# Designing a Minibinder for SarZ

The target is the HTH-type transcriptional regulator SarZ from Bacillota.

Target sequence: MTGLELKVLLWDFWRGLKDNVDIFFRPIIEKYGLTMMQTRIMMEIKRFECLTVGALCNEIGLSSGNASSMCKKLEKAGYIKRDRNPRDERFVELRLTEYGETIIEEIEGAAEKKYGQFLDAGDEEVIRDFVAGIKRFNAIIRKMVLLK

Starting minibinder: MSLLAALAAAAEVSRAFRLLDGELSPEQRENNREFLFVARFFQPFFERRGRERGDDSGEIIREVIRILEEDLR

Folding the sequences together gives this model.
């Protein structure tokens, strides 16, 4: 197997992992009419207490214009508040509204209700062995790269 | 495949691409941001389960988050 063939296989595997992860999260947020990106934005705002649009761009990987546009939509829907400090016009601050916080808490609660018992059903040993296997695979890759 | 296994695999595949290419593409970085978001969202689940059952779930999810954060810097 060539190095190019290996990268193609890893990329296809990685894309499949994204699909598997999405299956767990998407059903939860669909009930609230939120996209994945909208939910990501709201949760970043919650995580940092006081988040500027610039900091959001860095965390989410959006352009300044796209981030501003999406935040305007979330504000219009009543999920967030955009606060411009008249004395500091260099950035706009983002906060969840009380309603926005309630929605995020409900999403977290729905995830707990749906997966709290189910996620416990996983086999710890199988998970540990799977992770160990991939780590050994990466050690082989590291040796191949360093020896060349 | 369980969620924890999928997230752990994603982190290690990210590391494989870093080893092979030295840096991640914009598309690979976006995938990592999405994986990191999901990992952080479910982190309390795995932390609690690790404590309640005495398994490695909390340690695994913390390592996943560390790897993904590192690969995005």
């Amino acid at each position: 197997m060539t190095g190019l063939e290996l990268k193609v296989l890893l990329w296809d595997f990685w894309r499949g992992l994204k699909d598997n992860v999405d299956i767990f999260f998407r059903p939860i947020i669909e009930k609230y009419g939120l996209t994945m990106m909208q939910t990501r934005i709201m949760m970043e705002i919650k995580r940092f207490e006081c988040l500027t649009v610039g900091a959001l761009c860095n965390e989410i990987g959006l352009s300044s214009g796209n981030a501003s546009s999406m935040c305007k939509k979330l504000e219009k829907a009543g999920y967030i508040k955009r606060d411009r400090n008249p004395r500091d016009e260099r950035f706009v601050e983002l906060r969840l509204t009380e309603y926005g916080e309630t929605i995020i808490e409900e999403i977290e609660g729905a995830a707990e209700k749906k997966y709290g018992q189910f996620l416990d059903a996983g086999d710890e040993e199988v998970i540990r062995d799977f992770v160990a296997g991939i780590k050994r695979f990466n050690a082989i890759i590291r040796k191949m790269v360093l020896l060349k | 495949m369980s969620l924890l296994a999928a997230l752990a695999a994603a982190a290690e595949v990210s590391r494989a691409f870093r080893l092979l290419d030295g840096e991640l593409s914009p598309e690979q970085r976006e995938n990592n941001r999405e994986f990191l978001f999901v990992a952080r969202f479910f982190q309390p689940f795995f932390e609690r389960r690790g404590r309640e059952r005495g398994d490695d779930s909390g340690e695994i999810i913390r390592e996943v988050i560390r790897i993904l954060e590192e690969d995005l810097r």

All structures here are computed models, so every effect on binding is a prediction rather than a measurement.

## The second helix and its neighbors

The first variant swaps arginine 49 to alanine in the binder's second helix. Predicted binding matches that of the template, the best design so far, which stays in place unless a variant surpasses it. A salt bridge to target Asp120 gives way to contact with target Leu119, suggesting that the bridge is dispensable.

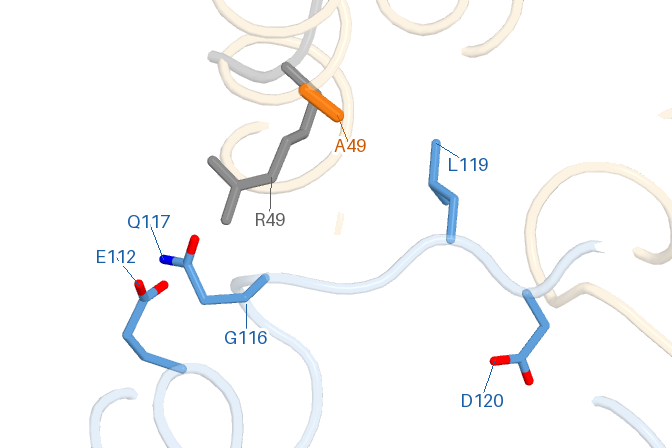
Arginine 49 to alanine near target Leu119 and Asp120, with the old side chain gray, the new one orange and target residues blue. The close-ups each come from a single predicted structure, whose polar contacts are dashed; only those that persist from model to model count as bonds in the text.

Swapping phenylalanine 35 to histidine and arginine 40 to aspartate is predicted to impair binding. Binder Phe35 lies against target Trp14, Leu17, Lys18 and Val21, whereas the more polar histidine reaches only Lys18. Aspartate reverses the charge at position 40, forfeiting a salt bridge to target Glu44. Either swap could be responsible.

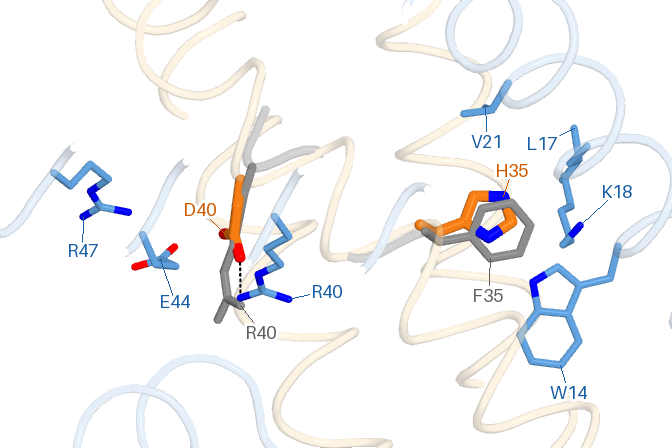
Phenylalanine 35 to histidine and arginine 40 to aspartate, with target Trp14, Lys18, Glu44 and Arg47.

With alanine 9 to isoleucine and phenylalanine 45 to tyrosine, the modelled interface holds steady. In the first helix, isoleucine adds target Ile134 to alanine's contacts with Phe13, Leu17 and Phe130. The tyrosine keeps target Glu112 and Tyr115 but leaves Ala111, Gly116 and Leu119, so gain and loss may cancel.

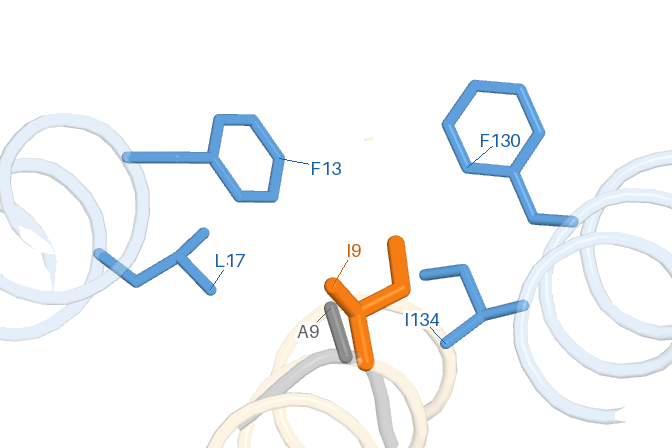
Alanine 9 to isoleucine, with target Phe13, Leu17, Phe130 and Ile134.

Phenylalanine 35 to valine, paired with arginine 49 to glutamate, leaves predicted binding about the same. Valine only grazes target Leu17, and glutamate finds no lasting partner. The ring at 35 therefore seems expendable, which points to histidine's polarity or the charge reversal at 40 as the earlier problem.

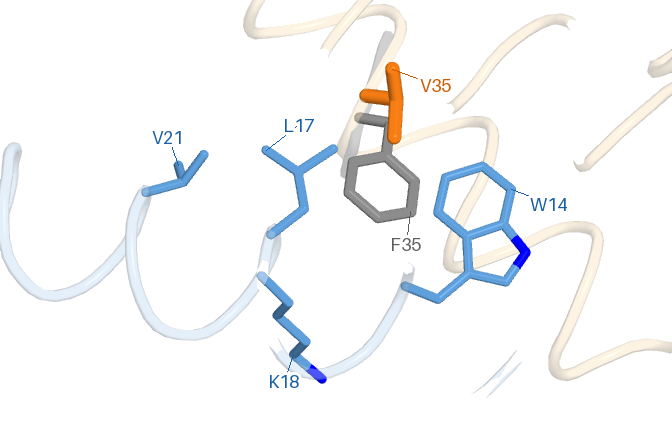
Phenylalanine 35 to valine, with target Trp14, Leu17, Lys18 and Val21.

## The first helix, loops and outer edges

Leucine 19 to isoleucine has no appreciable effect on predicted binding. Both side chains rest on target Ile141 and Arg142, and isoleucine also reaches Val145. This site apparently accepts either hydrophobic shape.

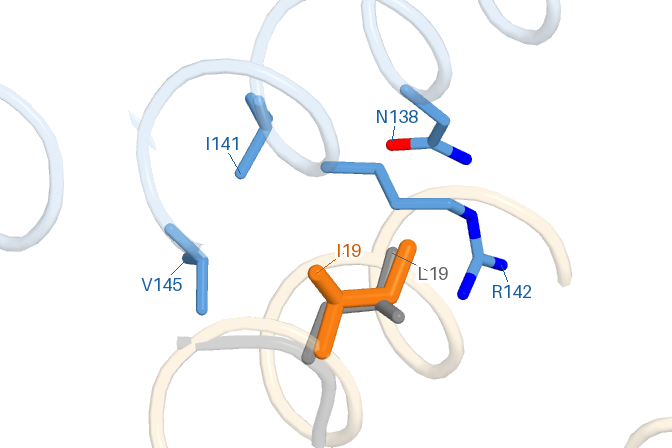
Leucine 19 to isoleucine, with target Ile141, Arg142 and Val145.

The modelled interface is no better or worse for aspartate 55 to alanine. This loop swap removes a negative charge near target Glu124, along with the contact itself. Any repulsion relieved seems minor, or is offset by contacts lost at binder Leu3 and Leu4.

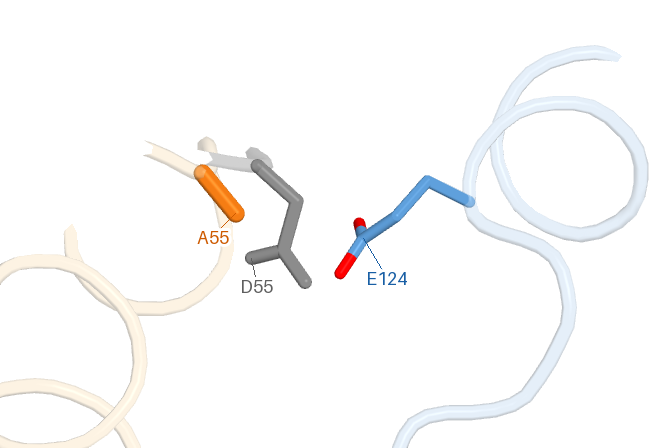
Aspartate 55 to alanine, with target Glu124.

Leucine 24 to asparagine, in the loop after the first helix, is predicted to bind much as the template does. Leucine only brushes target Trp14 and asparagine makes no stable contact, so there is probably little to lose.

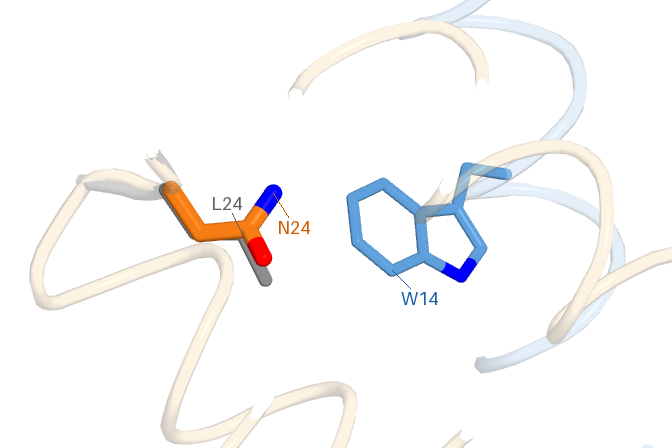
Leucine 24 to asparagine, with target Trp14.

Combining valine 13 to methionine with glutamate 30 to arginine makes little difference to predicted binding. Methionine meets the same target residues as valine: Leu10, Phe13 and Trp14. Arginine gives up the salt bridge to target Arg40, another pairing that appears optional.

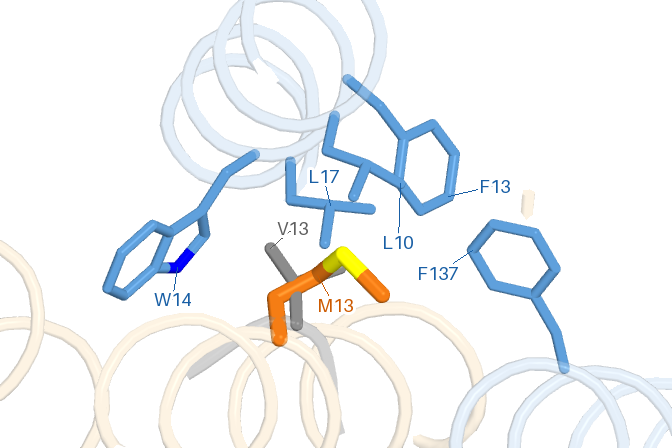
Valine 13 to methionine, with target Leu10, Phe13 and Trp14.

When arginine 15 to phenylalanine accompanies arginine 53 to tryptophan, predicted binding stays level. Phenylalanine makes fuller contact with target Asn138, while tryptophan loses touch with target Asp120. Neither ring finds a hydrophobic partner, which may be why the added bulk brings nothing.

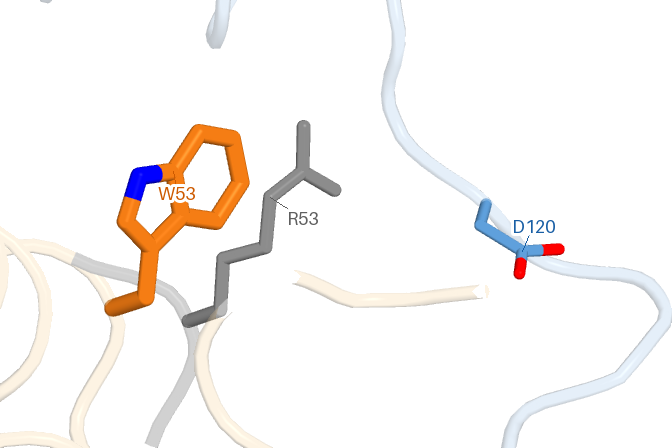
Arginine 53 to tryptophan, with target Asp120.

Aspartate 71 to asparagine, in the third helix, is predicted to boost binding, and this variant becomes the template. Neither residue holds a contact with SarZ. Elsewhere, binder Leu3, Asn31 and Val38 pick up target Tyr115, Trp14 and Phe25, respectively, but the same shifts occur in neutral variants. The contacts do not explain the gain.

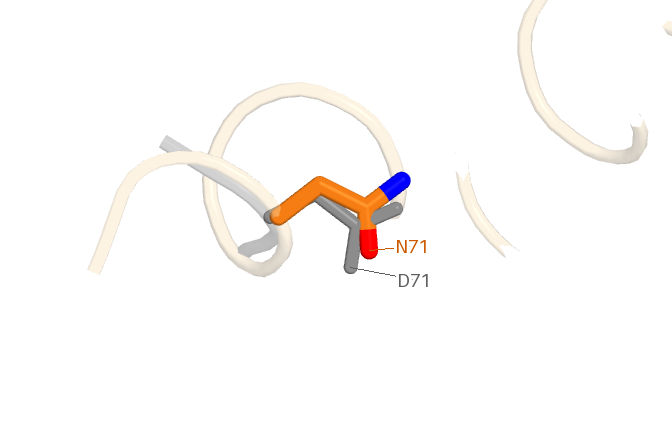
Aspartate 71 to asparagine, with no target residue near enough to draw.

## Around target Trp14 and Tyr115

On the new template, serine 14 to glycine with asparagine 31 to valine is predicted to bind more tightly, and both swaps carry forward. Glycine largely withdraws from target Trp14. Valine keeps asparagine's contacts with target Trp11 and Trp14 and adds Lys18. A nonpolar side chain plausibly suits these rings and the lysine's hydrocarbon stem, though the glycine may also contribute.

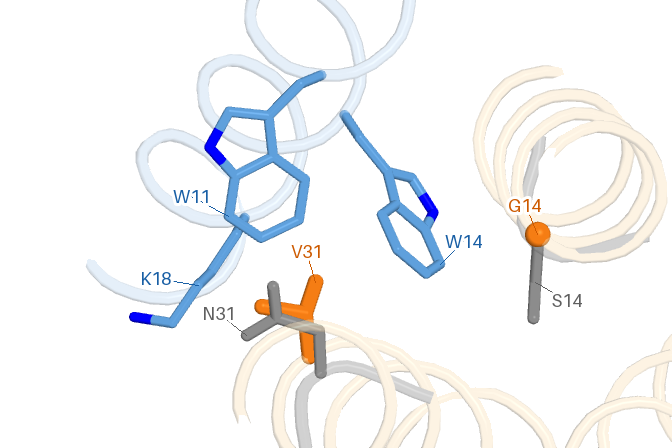
Asparagine 31 to valine and serine 14 to glycine, with target Trp11, Trp14 and Lys18.

With valine 31 to isoleucine and phenylalanine 46 to histidine, the modelled interface improves, and the template takes on both. Isoleucine offers more hydrophobic surface to the same target residues. Histidine preserves phenylalanine's contact with target Tyr115 and adds a hydrogen bond to it. Binder Ala16 and Phe37 also gain target Phe137 and Phe25, respectively. The benefit cannot be assigned to either swap alone.

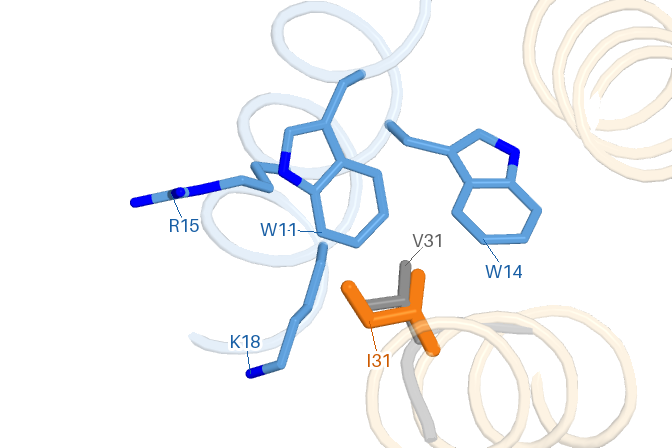
Valine 31 to isoleucine, with target Trp11, Trp14, Arg15 and Lys18.

## Along the two contact helices

Glutamate 12 to lysine leaves predicted binding essentially unchanged. Lysine loses the side-chain hydrogen bond to target Asn138 but keeps the backbone one, stays against Ile134 and Lys135, and adds Val131. A long side chain may matter more here than its charge.

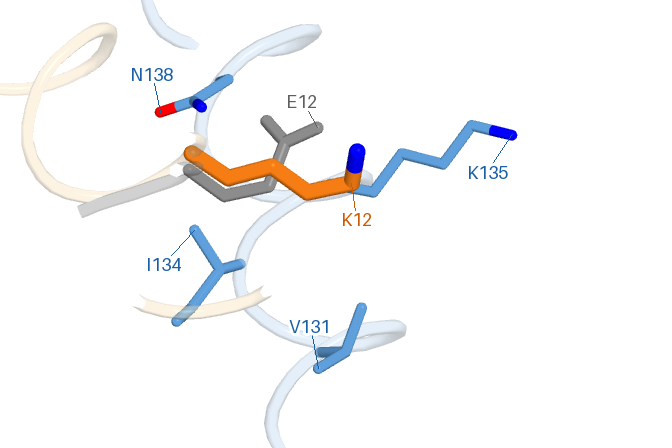
Glutamate 12 to lysine, with target Val131, Ile134, Lys135 and Asn138.

The modelled interface deteriorates with leucine 4 to valine and phenylalanine 42 to glutamate. Position 4 only skims target Tyr115 before and after. Binder Phe42, however, nestles among target Phe24, Phe25, Ala111 and Tyr115, and glutamate retains only Phe25. Trading a ring for a charge in this nonpolar pocket is the likelier cause.

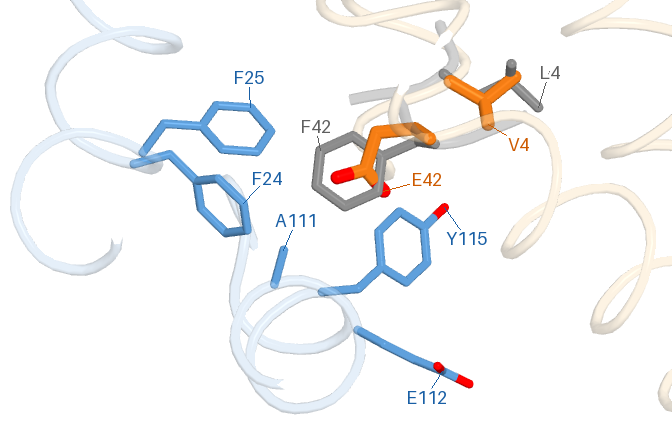
Phenylalanine 42 to glutamate and leucine 4 to valine, with target Phe24, Phe25, Ala111 and Tyr115.

Leucine 3 to isoleucine together with phenylalanine 41 to leucine is predicted to bind about as well as the template. Position 3 keeps target Tyr115 and Phe118. The leucine at 41 holds target Phe25 and Met43 but no longer reaches Ile107, Glu108 or Ala111, so a smaller hydrophobic residue seems sufficient.

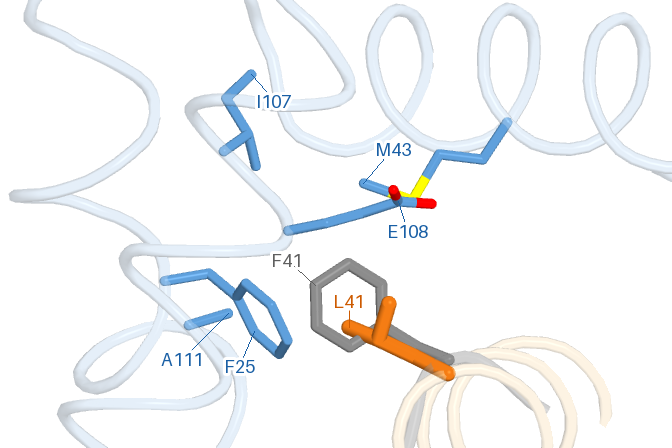
Phenylalanine 41 to leucine, with target Phe25, Met43, Ile107, Glu108 and Ala111.

Leucine 4 to phenylalanine with phenylalanine 37 to alanine is predicted to diminish binding. The new ring at 4 gains contact with target Tyr115, Leu119 and Ile127. Alanine, though, vacates the site that binder Phe37 fills among target Phe25, Met36, Arg40 and Met43. That lost packing probably outweighs the gain, although neither swap is tested alone.

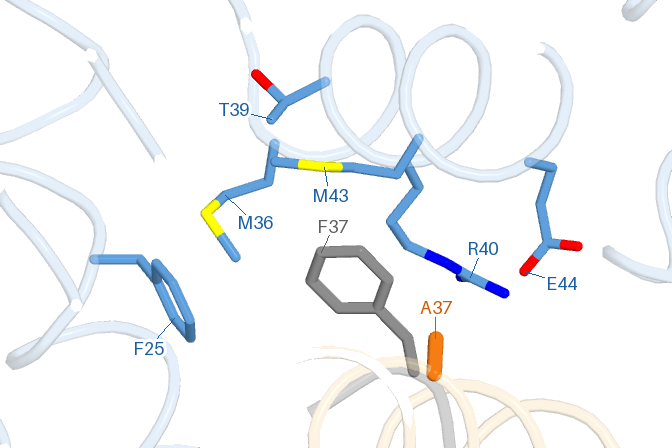
Phenylalanine 37 to alanine, with target Phe25, Met36, Arg40 and Met43.

Alanine 10 to valine plus valine 13 to isoleucine yields no real change in predicted binding. Valine keeps the backbone hydrogen bond to target Trp14 and now leans on Phe13, Trp14 and Leu17, while isoleucine extends to target Phe130 and Ile134. This face of the first helix may already be adequately filled.

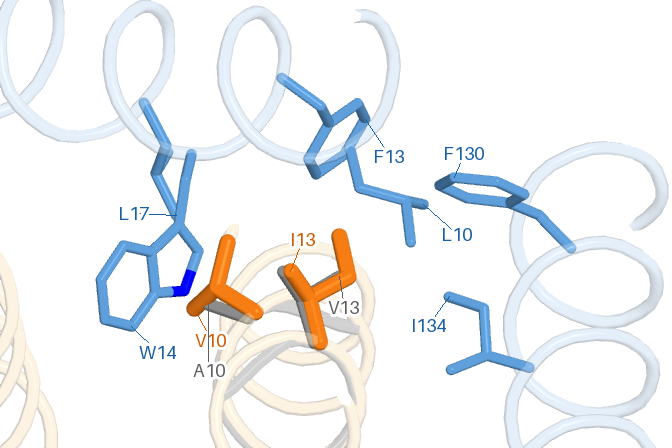
Valine 13 to isoleucine and alanine 10 to valine, with target Phe13, Trp14, Phe130 and Ile134.

Predicted binding remains similar after leucine 3 to glutamine and glutamate 34 to methionine. Glutamine keeps target Tyr115 and Phe118 and hydrogen-bonds to the backbone of Tyr115 and Gly116. Methionine gives up both a salt bridge to target Lys18 and a like-charge approach to Asp22, lying instead against Lys18, Val21 and Met36. These exchanges may roughly balance.

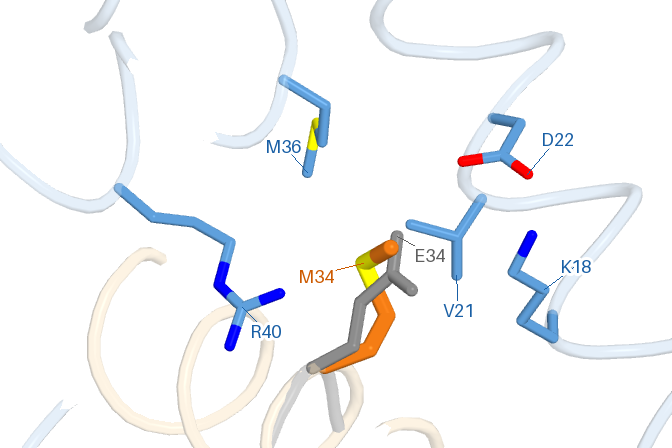
Glutamate 34 to methionine, with target Lys18, Val21, Asp22 and Met36.

Asparagine 32 to lysine with valine 38 to alanine also leaves the modelled interface on a par with the template. Lysine still touches target Trp14 and alanine still touches target Val21, which may explain the tolerance.

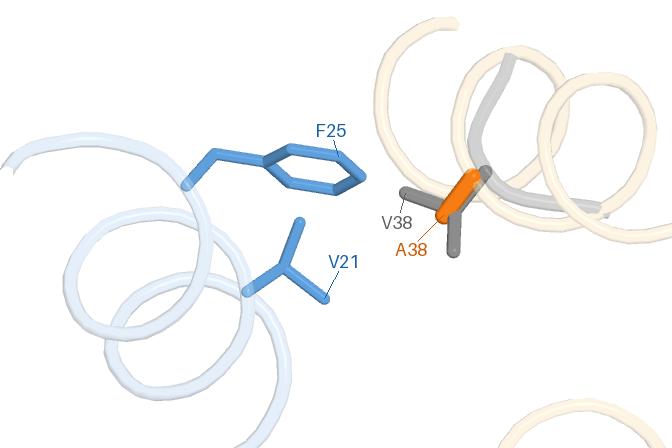
Valine 38 to alanine, with target Val21 and Phe25.

## The whole interface

The best design is the variant that introduces Ile31 and His46, and it also carries Gly14 and Asn71. Its interface is modelled with confidence, and it is predicted to bind far more tightly than the starting minibinder.

Final minibinder: MSLLAALAAAAEVGRAFRLLDGELSPEQREINREFLFVARFFQPFHERRGRERGDDSGEIIREVIRILEENLR

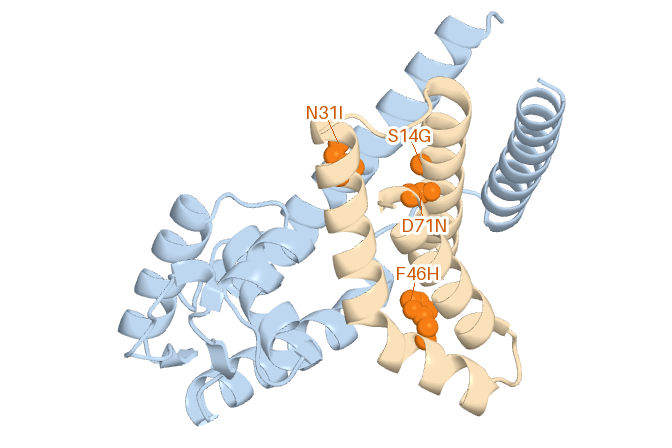
The final complex, with the target pale blue, the binder pale orange and side chains that differ from the start as orange spheres.

## What SarZ asks of a binder

The predictions favor hydrophobic coverage from two binder helices, though most of the evidence comes from paired swaps. In the second helix, they favor large nonpolar side chains at 37, against target Phe25, Met36 and Met43, and at 42, against target Phe24, Phe25 and Tyr115. Position 41 accepts phenylalanine or leucine. They also favor a branched hydrophobic residue at 31 against target Trp11 and Trp14, alongside glycine at 14, and a ring at 46 that can hydrogen-bond to target Tyr115. Asparagine is preferred to aspartate at 71, for no evident reason.

In the first helix, positions 9, 13 and 19 accept more than one hydrophobic side chain, with no predicted reward for extra bulk at 9 or 13. The salt bridges from binder positions 30, 34 and 49 appear replaceable. The models argue against a charge at 42, a very small residue at 37, and histidine at 35 combined with aspartate at 40.